# Substitutions in an antibody Fv designed against Buchnera SSB

The target was the SSB domain of single-stranded DNA-binding protein from Buchnera aphidicola subsp. Baizongia pistaciae.

Target sequence: INKVILIGYLGQDPDVRYMQNGSAVTNITLATSETWKDKNNGEIKEKTEWHRIVFFNKLAEIAGEYLKKGSQVYIEGSLQTRKWKDQNGIERYITEIIVSVGGTMQ

Starting Fv, numbered sequentially along its heavy chain (HC) and light chain (LC): VH: EVQLVQSGAEVKKPGSSVKVSCKASGYTFNSRGASWVRQAPGQGLEWMGEIDTTSGETYYAQKFQGRVTITADESTSTAYMELSSLRSEDTAVYYCARRKDRSSQYFAYWGQGTLVTVSS VL: NFMLTQPHSVSESPGKTVTISCTRSSGNIGDFFIQWYQQRPGSAPTTVIYRDNKRPSGVPDRFSGSIDSSSNSASLTISGLKTEDEADYYCQSFDDDINGYVFGGGTKLTVL

In silico complex, binder last:
């Protein structure tokens, strides 16, 4: 099973691109946070994770239209890792969450 | 104003090929894809394929893969559709169609249609 | 790879409302935008609805589109029906498996 479920907040406005065939692709970055109490000193600790989310086609256009920096959204998708080369020719890996059908929240 | 003007009607024998042209005017030729859609007499619309006029990439419906070739000539603002190994069921009106813009997936502009008749 | 199924024909009287359905055979209809085209006899098609429910300039607001996820279908609704609306109507969607398009089988609208 390859399933990811997140609720989080956009770090910046959606980045909407169109492929040559008219299909839309929208990228967002989504912050999720966890908090806990430190056993040693009683302080509240927080950890934020950033996730790369990709929407395709109709959902991409909807996401680009309705989401903005700070929007809260519910995401269901799957993990996909791809290779790319940076400007120095070094191979790098990026893991993205590909959204099929899911809900959005603002 | 955008216009798509197609070549004239053709009568072909089974086993031959036909090449239909579609000349565009009134916009930048390479700003959107060029599609071909056919319609047999009394029947519905059937998408055949599209060429991305910027990259030259082509996409074909599975039914026509191997028999259809779509090309474009930017210098004359003309797209072409060639259908080979013609059969009587290929008798149809062939339309060229272009999308509104690169971000659209609807056909805003249509040619007048070209009747291709395949008879023995 | 999917099909869009439409009724073969529908009819209704002037001034009334007609709805034409477009049902997707596999996958979710809501995943891609649905377009609707009108074709009068002897003419090329023209767009009456795009992006599910938007009208191009010049198309009367009595034309509307909707999506019903529960029946996996889209609908074109024409209210205040006029004799000039007599035409064939086609739905269309994008197929991302082939980077291409699929048309419905078409519906002949007769205005009696």
């Amino acid at each position: 099973i390859n399933k990811v479920i997140l609720i989080g907040y956009l770090g910046q406005d959606p980045d909407v691109r169109y492929m040559q065939n008219g299909s839309a692709v929208t990228n967002i970055t989504l912050a999720t946070s966890e908090t806990w109490k430190d056993k040693n000193n009683g302080e509240i600790k927080e950890k934020t994770e950033w996730h790369r989310i990709v929407f395709f086609n109709k959902l991409a256009e909807i996401a680009g239209e309705y989401l903005k920096k700070g929007s809260q959204v519910y995401i269901e998708g799957s993990l996909q890792t791809r290779k790319w080369k940076d400007q120095n020719g070094i191979e790098r890996y990026i893991t993205e969450i590909i959204v099929s059908v899911g809900g959005t929240m603002q | 104003e955008v216009q798509l003007v197609q070549s004239g009607a053709e009568v072909k024998k089974p086993g031959s090929s036909v090449k239909v042209s579609c000349k565009a005017s009134g916009y930048t030729f390479n700003s959107r894809g060029a599609s071909w859609v056919r319609q047999a007499p009394g029947q519905g619309l059937e998408w055949m394929g599209e060429i991305d006029t910027t990259s030259g990439e082509t996409y074909y419906a599975q039914k026509f893969q191997g028999r259809v070739t779509i090309t474009a000539d930017e210098s004359t603002s003309t797209a072409y559709m060639e259908l080979s190994s013609l059969r009587s069921e290929d008798t149809a009106v062939y339309y060229c169609a272009r999308r509104k813009d690169r971000s659209s997936q609807y056909f805003a502009y249509w040619g007048q249609g070209t009747l291709v008749t395949v008879s023995s | 790879n999917f099909m869009l199924t439409q009724p073969h024909s529908v009819s209704e009287s002037p001034g009334k409302t007609v709805t034409i359905s477009c049902t997707r055979s596999s996958g979710n209809i809501g995943d891609f935008f649905i377009q609707w085209y009108q074709q009068r006899p002897g003419s090329a098609p023209t767009t009456v609805i795009y992006r599910d429910n938007k009208r191009p300039s010049g198309v009367p607001d009595r034309f509307s589109g909707s999506i019903d996820s529960s029946s996996n279908s889209a609908s074109l609704t024409i209210s205040g029906l006029k004799t000039e609306d007599e035409a064939d109507y086609y739905c269309q969607s994008f197929d991302d498996d082939i980077n291409g398009y699929v048309f419905g089988g078409g519906t002949k609208l007769t205005v009696l």

All structures and binding outcomes here were computed, not measured in an experiment.

## Variant 1

With HC Arg102Lys, LC Asp31Leu and LC Asp97Ser in place, the Fv was predicted to bind about as tightly as the starting design. LC Leu31 packed against target Val101 and made a backbone-to-backbone hydrogen bond with target Lys58, residues the aspartate had only grazed. HC position 102 stayed at the fringe of the interface, and LC position 97 stayed outside it. The starting design remained the template, the best design so far and the basis for the next variant.

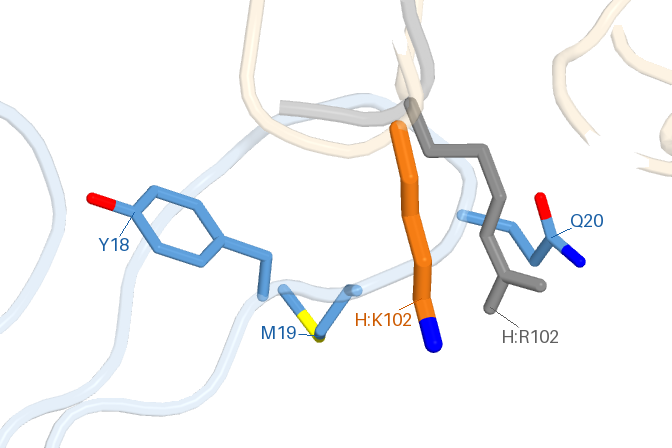
HC Arg102Lys near target Tyr18, Met19 and Gln20, with the old side chain gray, the new one orange and target residues blue. Only one of the repeated predictions is pictured each time, with dashes for its possible hydrogen bonds; the text follows the consensus of the predictions, so the two can differ.

## Variant 2

With HC Asp52His, LC Phe33Trp and LC Arg51His, predicted binding held about steady. The indole of LC Trp33 added a hydrogen bond to target Glu61, but the shorter LC His51 gave up the arginine's salt bridge to that same residue, so the two may have offset each other. Packing at HC position 52 extended from target Gln20 to include Asn21. The template was unchanged.

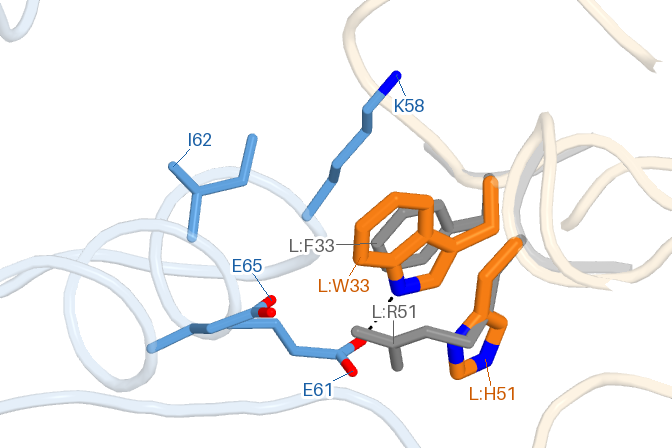
LC Phe33Trp and LC Arg51His with target Lys58, Glu61, Ile62 and Glu65.

## Variant 3

In the variant carrying HC Ser103Leu, LC Phe32Gln and LC Asn99Ser, modelled binding was greatly diminished. In the template, HC Ser103 lay against target Tyr18, LC Phe32 rested on target Asn57, and LC Asn99 hydrogen-bonded to target Asn21. The variant could not be placed reliably on the target, leaving the cause unclear, and it was dropped.

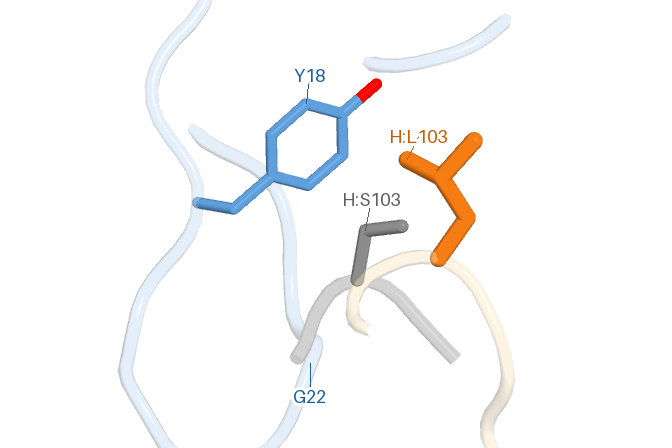
HC Ser103Leu with target Tyr18 and Gly22.

## Variant 4

HC Gln105Thr with LC Asn99Ser was computed to be strongly unfavorable. Both substitutions shortened side chains that had reached one turn of the target, at Gly22 and Asn21 respectively. No dependable binding mode emerged, and the template stood. LC Asn99Ser was shared with variant 3, which made it a suspect without isolating it.

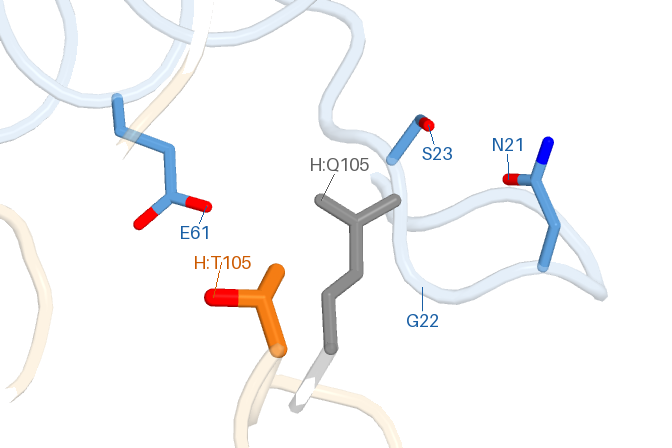
HC Gln105Thr with target Asn21, Gly22, Ser23 and Glu61.

## Variant 5

HC Thr54His and LC Asp52Trp were expected to weaken binding severely and were not kept. HC Thr54 had only brushed target Gln20, whereas LC Asp52 had formed a salt bridge with target Lys58. Replacing that carboxylate with a bulky neutral ring was plausibly the greater cost, though the new complex was too uncertain to tell.

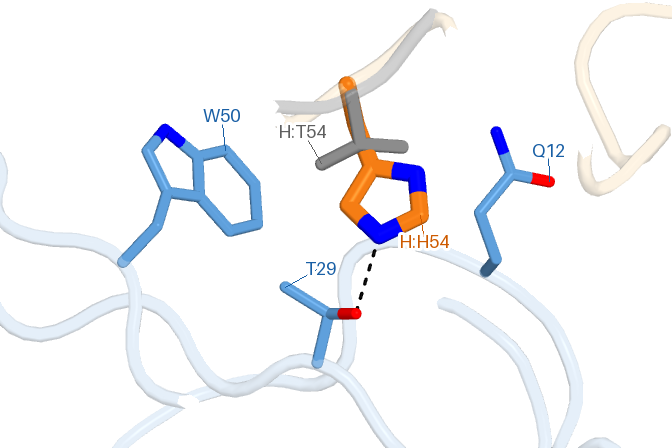
HC Thr54His with target Gln12, Thr29 and Trp50, the old binder superimposed on the new pose.

## Variant 6

After HC Asp52Asn and HC Arg99His, the Fv showed a large loss in predicted affinity, and the template was retained. HC Asp52 had packed against target Gln20, while HC Arg99 had hydrogen-bonded to that residue's backbone and leaned on target Asn21. Histidine probably lacked the arginine's reach, but there was no trustworthy pose to confirm this.

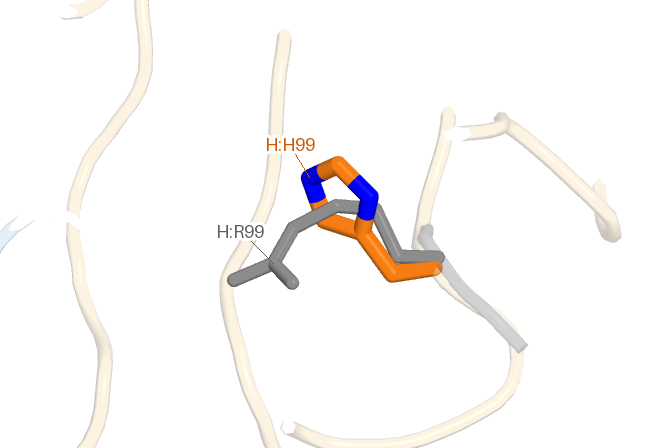
HC Arg99His, the old binder superimposed on the new pose, with no target residue near enough to draw.

## Variant 7

Once LC Phe32Glu and LC Asn99Lys were introduced, the Fv was predicted to bind far more loosely. Charged side chains replaced the ring against target Asn57 and the amide bonded to target Asn21, and the new contacts could not be established. The variant was discarded, like the earlier ones that replaced LC Asn99.

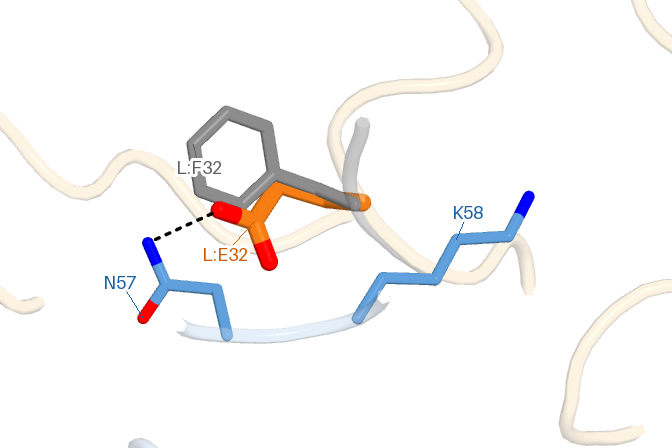
LC Phe32Glu with target Asn57 and Lys58.

## Variant 8

With HC Asn30Ser, HC Gly33Gln and LC Asp31Leu, computed binding stayed about level, so the template was kept. HC Gln33 hydrogen-bonded to the backbone of target Gln20, where glycine had made no lasting contact. LC Leu31 repeated its contacts from variant 1, and HC position 30 remained unengaged. Contacts were also gained elsewhere, but LC Phe94 and LC Tyr101 lost their hold on target Asn21, possibly cancelling any benefit.

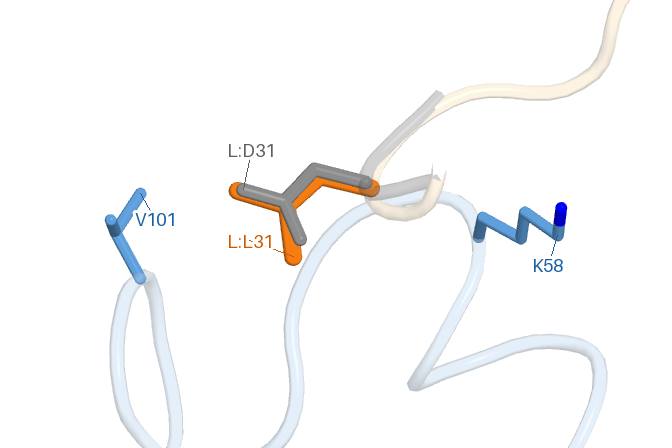
LC Asp31Leu with target Lys58 and Val101.

## Variant 9

In the variant combining LC Gly30Glu and LC Phe33Trp, predicted binding was enhanced, and it became the template. LC Trp33 kept the phenylalanine's packing on target Lys58 and Glu61, reached Ile62 and hydrogen-bonded to Glu61. A larger ring with an NH donor appeared well suited to this partly hydrophobic, partly acidic helix face. LC Glu30 retained the glycine's backbone hydrogen bond to target Lys58, and LC Arg51 gained a salt bridge with target Glu65. This variant alone could not apportion the credit.

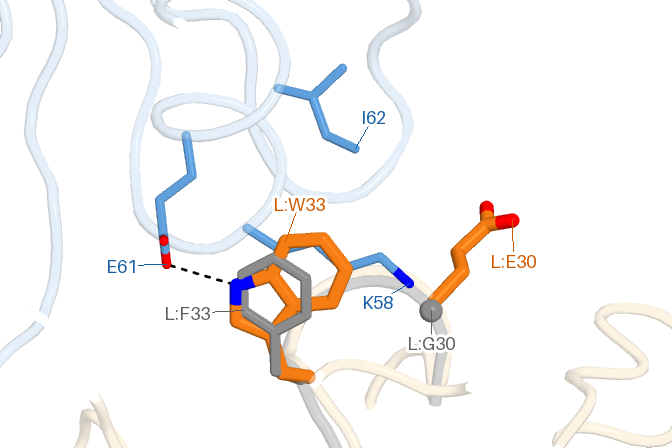
LC Phe33Trp and LC Gly30Glu with target Lys58, Glu61 and Ile62.

## Variant 10

LC Asp31Thr was modelled as favorable and was carried forward. The position traded packing on target Val101 for a backbone-to-backbone hydrogen bond with target Lys58. Leucine had made that bond without a net gain, so the benefit may have come from accompanying shifts. LC Glu30 switched from a backbone hydrogen bond to a salt bridge with target Lys58, and HC Gln105 gained hydrogen bonds to target Ser23 and the Asn21 backbone, although LC Phe94 and LC Tyr101 lost contacts there.

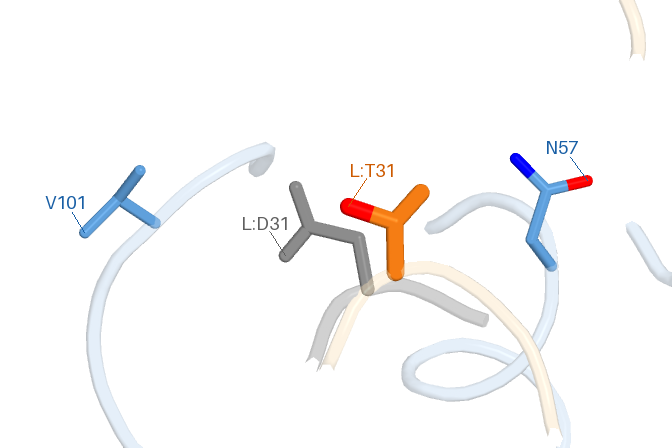
LC Asp31Thr with target Asn57 and Val101.

## Variant 11

The reversion LC Glu30Gly was expected to weaken binding. The salt bridge with target Lys58 disappeared, and glycine scarcely met the lysine. As the only substitution, it showed that the glutamate contributed in this template, most likely through charge pairing. LC Glu30 was kept.

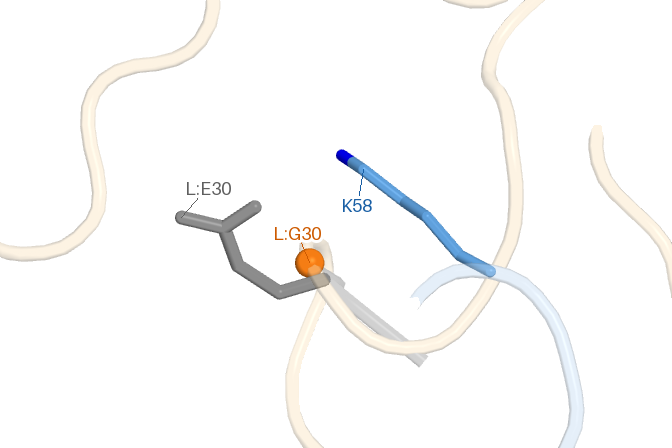
LC Glu30Gly with target Lys58.

## Variant 12

After LC Thr31Lys, the Fv showed a slight loss in predicted affinity relative to the template. Lysine preserved the backbone bond with target Lys58 and added packing on target Val101, but LC Trp33 lost contact with target Ile62. That loss may have outweighed the new packing, and LC Thr31 stayed.

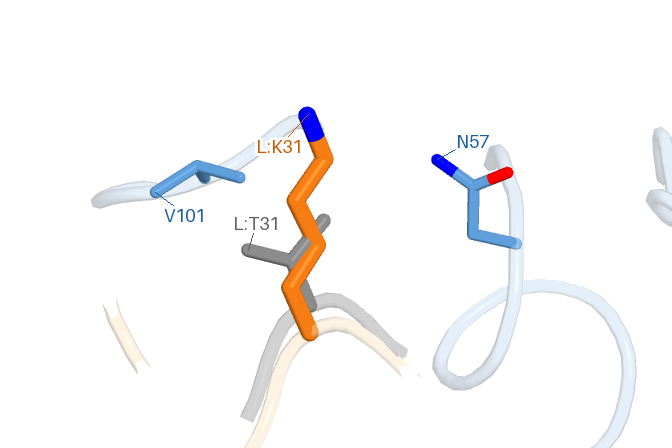
LC Thr31Lys with target Asn57 and Val101.

## Variant 13

Once HC Gly33His, HC Ser103Arg and LC Phe32Met were introduced, the Fv was predicted to bind more tightly, and all three entered the template. HC His33 supplied a hydrogen bond to the backbone of target Gln20 that glycine had not made. HC Arg103 and LC Met32 packed where their predecessors had, on target Tyr18 and Asn57 respectively. LC Asp96 gained hydrogen bonds to target Asn21 and Ser23. The richer polar network around this turn may explain the gain, but no substitution was tested alone.

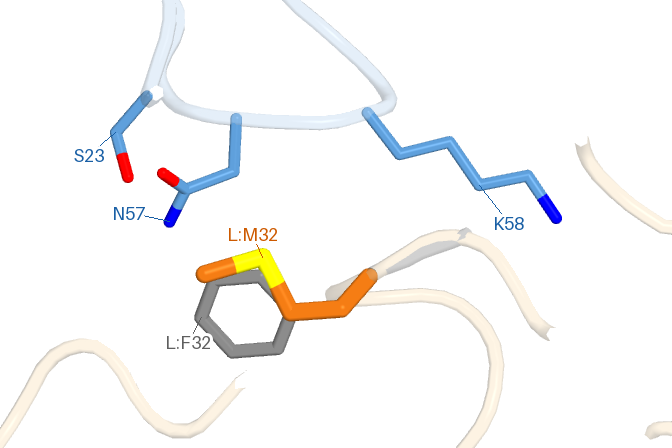
LC Phe32Met with target Ser23, Asn57 and Lys58.

## Variant 14

With LC Glu30Gly and LC Trp33Phe, modelled binding weakened, and neither reversion was kept. LC Gly30 offered target Lys58 a backbone hydrogen bond in place of the salt bridge. LC Phe33 neither reached target Ile62 nor hydrogen-bonded to Glu61, and LC Arg51 lost its bridge to target Glu65. New HC hydrogen bonds to target Gln20 apparently did not make up for the poorer grip on the helix.

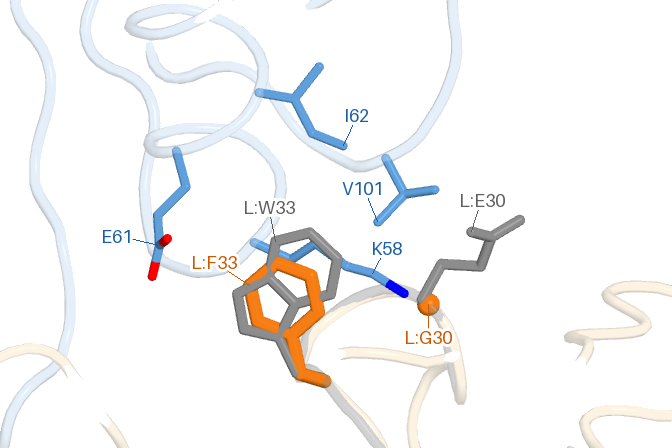
LC Trp33Phe and LC Glu30Gly with target Lys58, Glu61, Ile62 and Val101.

## Variant 15

In the variant carrying HC Asp52Gln, LC Met32Phe and LC Asp52Gln, predicted binding was diminished. Neutral LC Gln52 reduced the salt bridge with target Lys58 to a hydrogen bond. LC Phe32 still rested on target Asn57, but LC Asp96 lost its bonds to target Asn21 and Ser23. Either loss could have outweighed the new packing of HC Gln52 on target Asn21. The template stood.

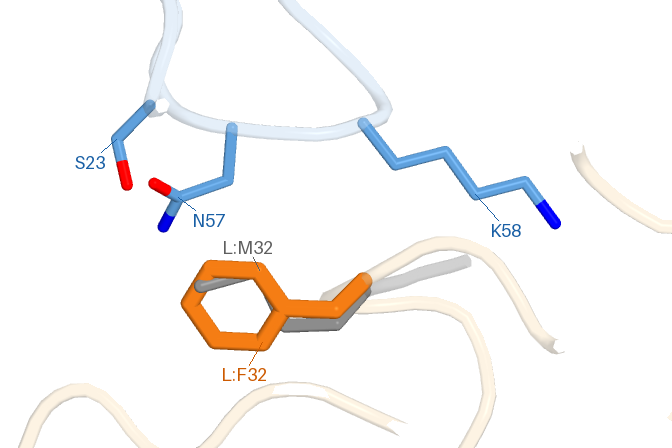
LC Met32Phe with target Ser23, Asn57 and Lys58.

## Variant 16

HC Arg103Ser, LC Thr31Asp and LC Trp33Phe together were computed to be strongly unfavorable and were dropped. HC Ser103 still touched target Tyr18, and LC Asp31 kept the backbone bond with target Lys58. LC Phe33, however, lost the packing on target Ile62 and the hydrogen bond to Glu61. The salt bridges from LC Glu30 to target Lys58 and from LC Arg51 to target Glu65 also broke, suggesting that the helix contacts supported one another.

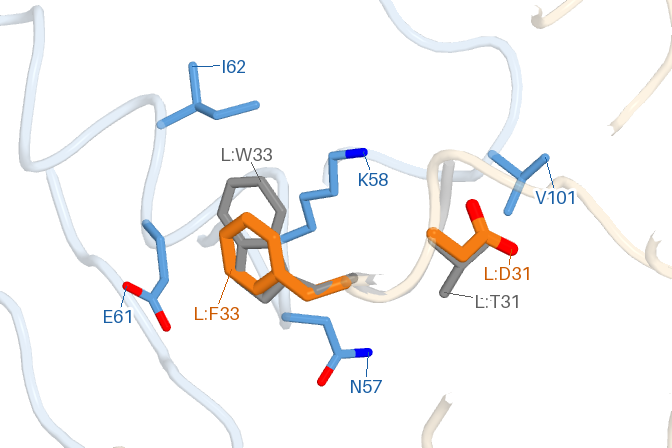
LC Trp33Phe and LC Thr31Asp with target Asn57, Lys58, Glu61, Ile62 and Val101.

## Variant 17

HC His33Thr and HC Arg99Asn were expected to weaken binding, so the template was retained. Both original side chains had hydrogen-bonded to the backbone of target Gln20, and the arginine also to that of Asn21. Neither replacement held any lasting contact, probably because both were too short. LC Asp96 also lost its bonds to target Asn21 and Ser23.

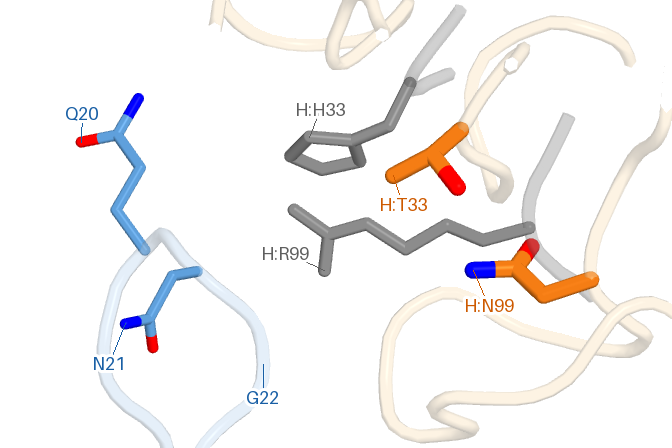
HC Arg99Asn and HC His33Thr with target Gln20, Asn21 and Gly22.

## Variant 18

After HC His33Ser, HC Arg99Ser and LC Thr31His, predicted affinity fell below that of the template. The serines failed to engage the target loop at Gln20 and Asn21, again pointing to a need for reach. LC His31 kept the backbone bond with target Lys58 and added a hydrogen bond to Asn57, which apparently did not compensate. The variant was set aside.

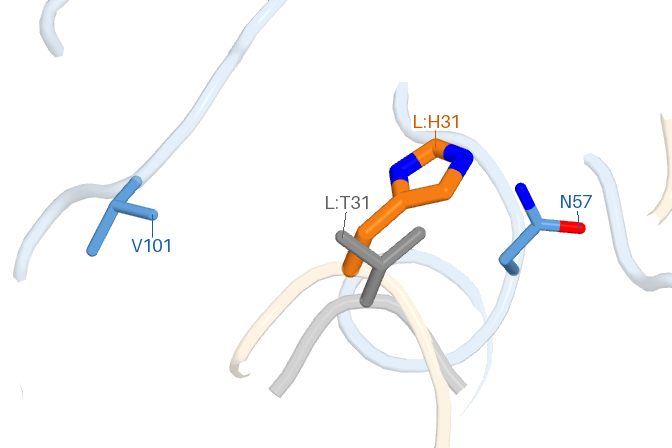
LC Thr31His with target Asn57 and Val101.

## Variant 19

Once HC Gln105Arg and LC Thr31Asp were introduced, the Fv was predicted to bind more loosely, and the template was unchanged. HC Arg105 hydrogen-bonded to target Ser23 and Asn57 but lacked the glutamine's bond to the Asn21 backbone. HC Arg99, LC Phe94 and LC Asp96 also lost contacts with target Asn21, while LC Asp31 lacked the backbone bond with target Lys58. Since aspartate had already compared poorly with threonine in variant 10, the arginine's own effect remained uncertain.

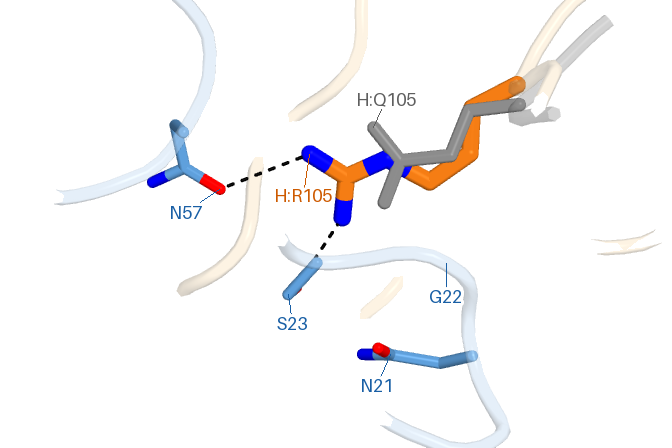
HC Gln105Arg with target Asn21, Gly22, Ser23 and Asn57.

## The final design

Variant 13 was the best overall, with a confidently modelled interface and far better predicted binding than the starting design. It carried HC Gly33His, HC Ser103Arg, LC Gly30Glu, LC Asp31Thr, LC Phe32Met and LC Phe33Trp.

Final sequence: VH: EVQLVQSGAEVKKPGSSVKVSCKASGYTFNSRHASWVRQAPGQGLEWMGEIDTTSGETYYAQKFQGRVTITADESTSTAYMELSSLRSEDTAVYYCARRKDRRSQYFAYWGQGTLVTVSS VL: NFMLTQPHSVSESPGKTVTISCTRSSGNIETMWIQWYQQRPGSAPTTVIYRDNKRPSGVPDRFSGSIDSSSNSASLTISGLKTEDEADYYCQSFDDDINGYVFGGGTKLTVL

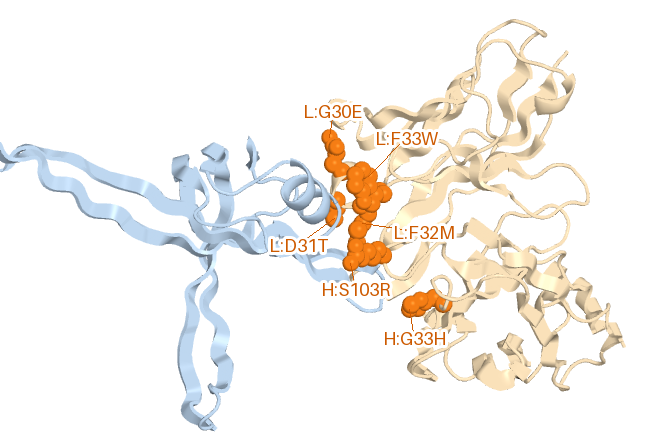
The whole final complex, with the target pale blue, the binder pale orange and side chains that differ from the start as orange spheres.

## What this target wanted from a binder

On the target helix, the predictions favored complementary charges around a large aromatic ring. Acidic LC Glu30 and LC Asp52 paired with target Lys58, basic LC Arg51 paired with target Glu61 and Glu65, and LC Trp33 packed on the helix while donating a hydrogen bond. Threonine was preferred to aspartate, and slightly to lysine, at LC position 31.

From target Gln20 to Ser23, they favored polar side chains long enough to bond to the backbone: HC His33, HC Arg99 and HC Gln105. LC Asp96 and LC Asn99 added hydrogen bonds to target Asn21, against which LC Phe94 packed. On the flanks, HC Arg103 covered target Tyr18 and LC Met32 covered target Asn57.

The predictions argued against removing the acids around target Lys58, shortening HC Arg99 or replacing LC Asn99. Only the preferences at LC positions 30 and 31 were isolated by single substitutions, and the rest were inferred from combinations.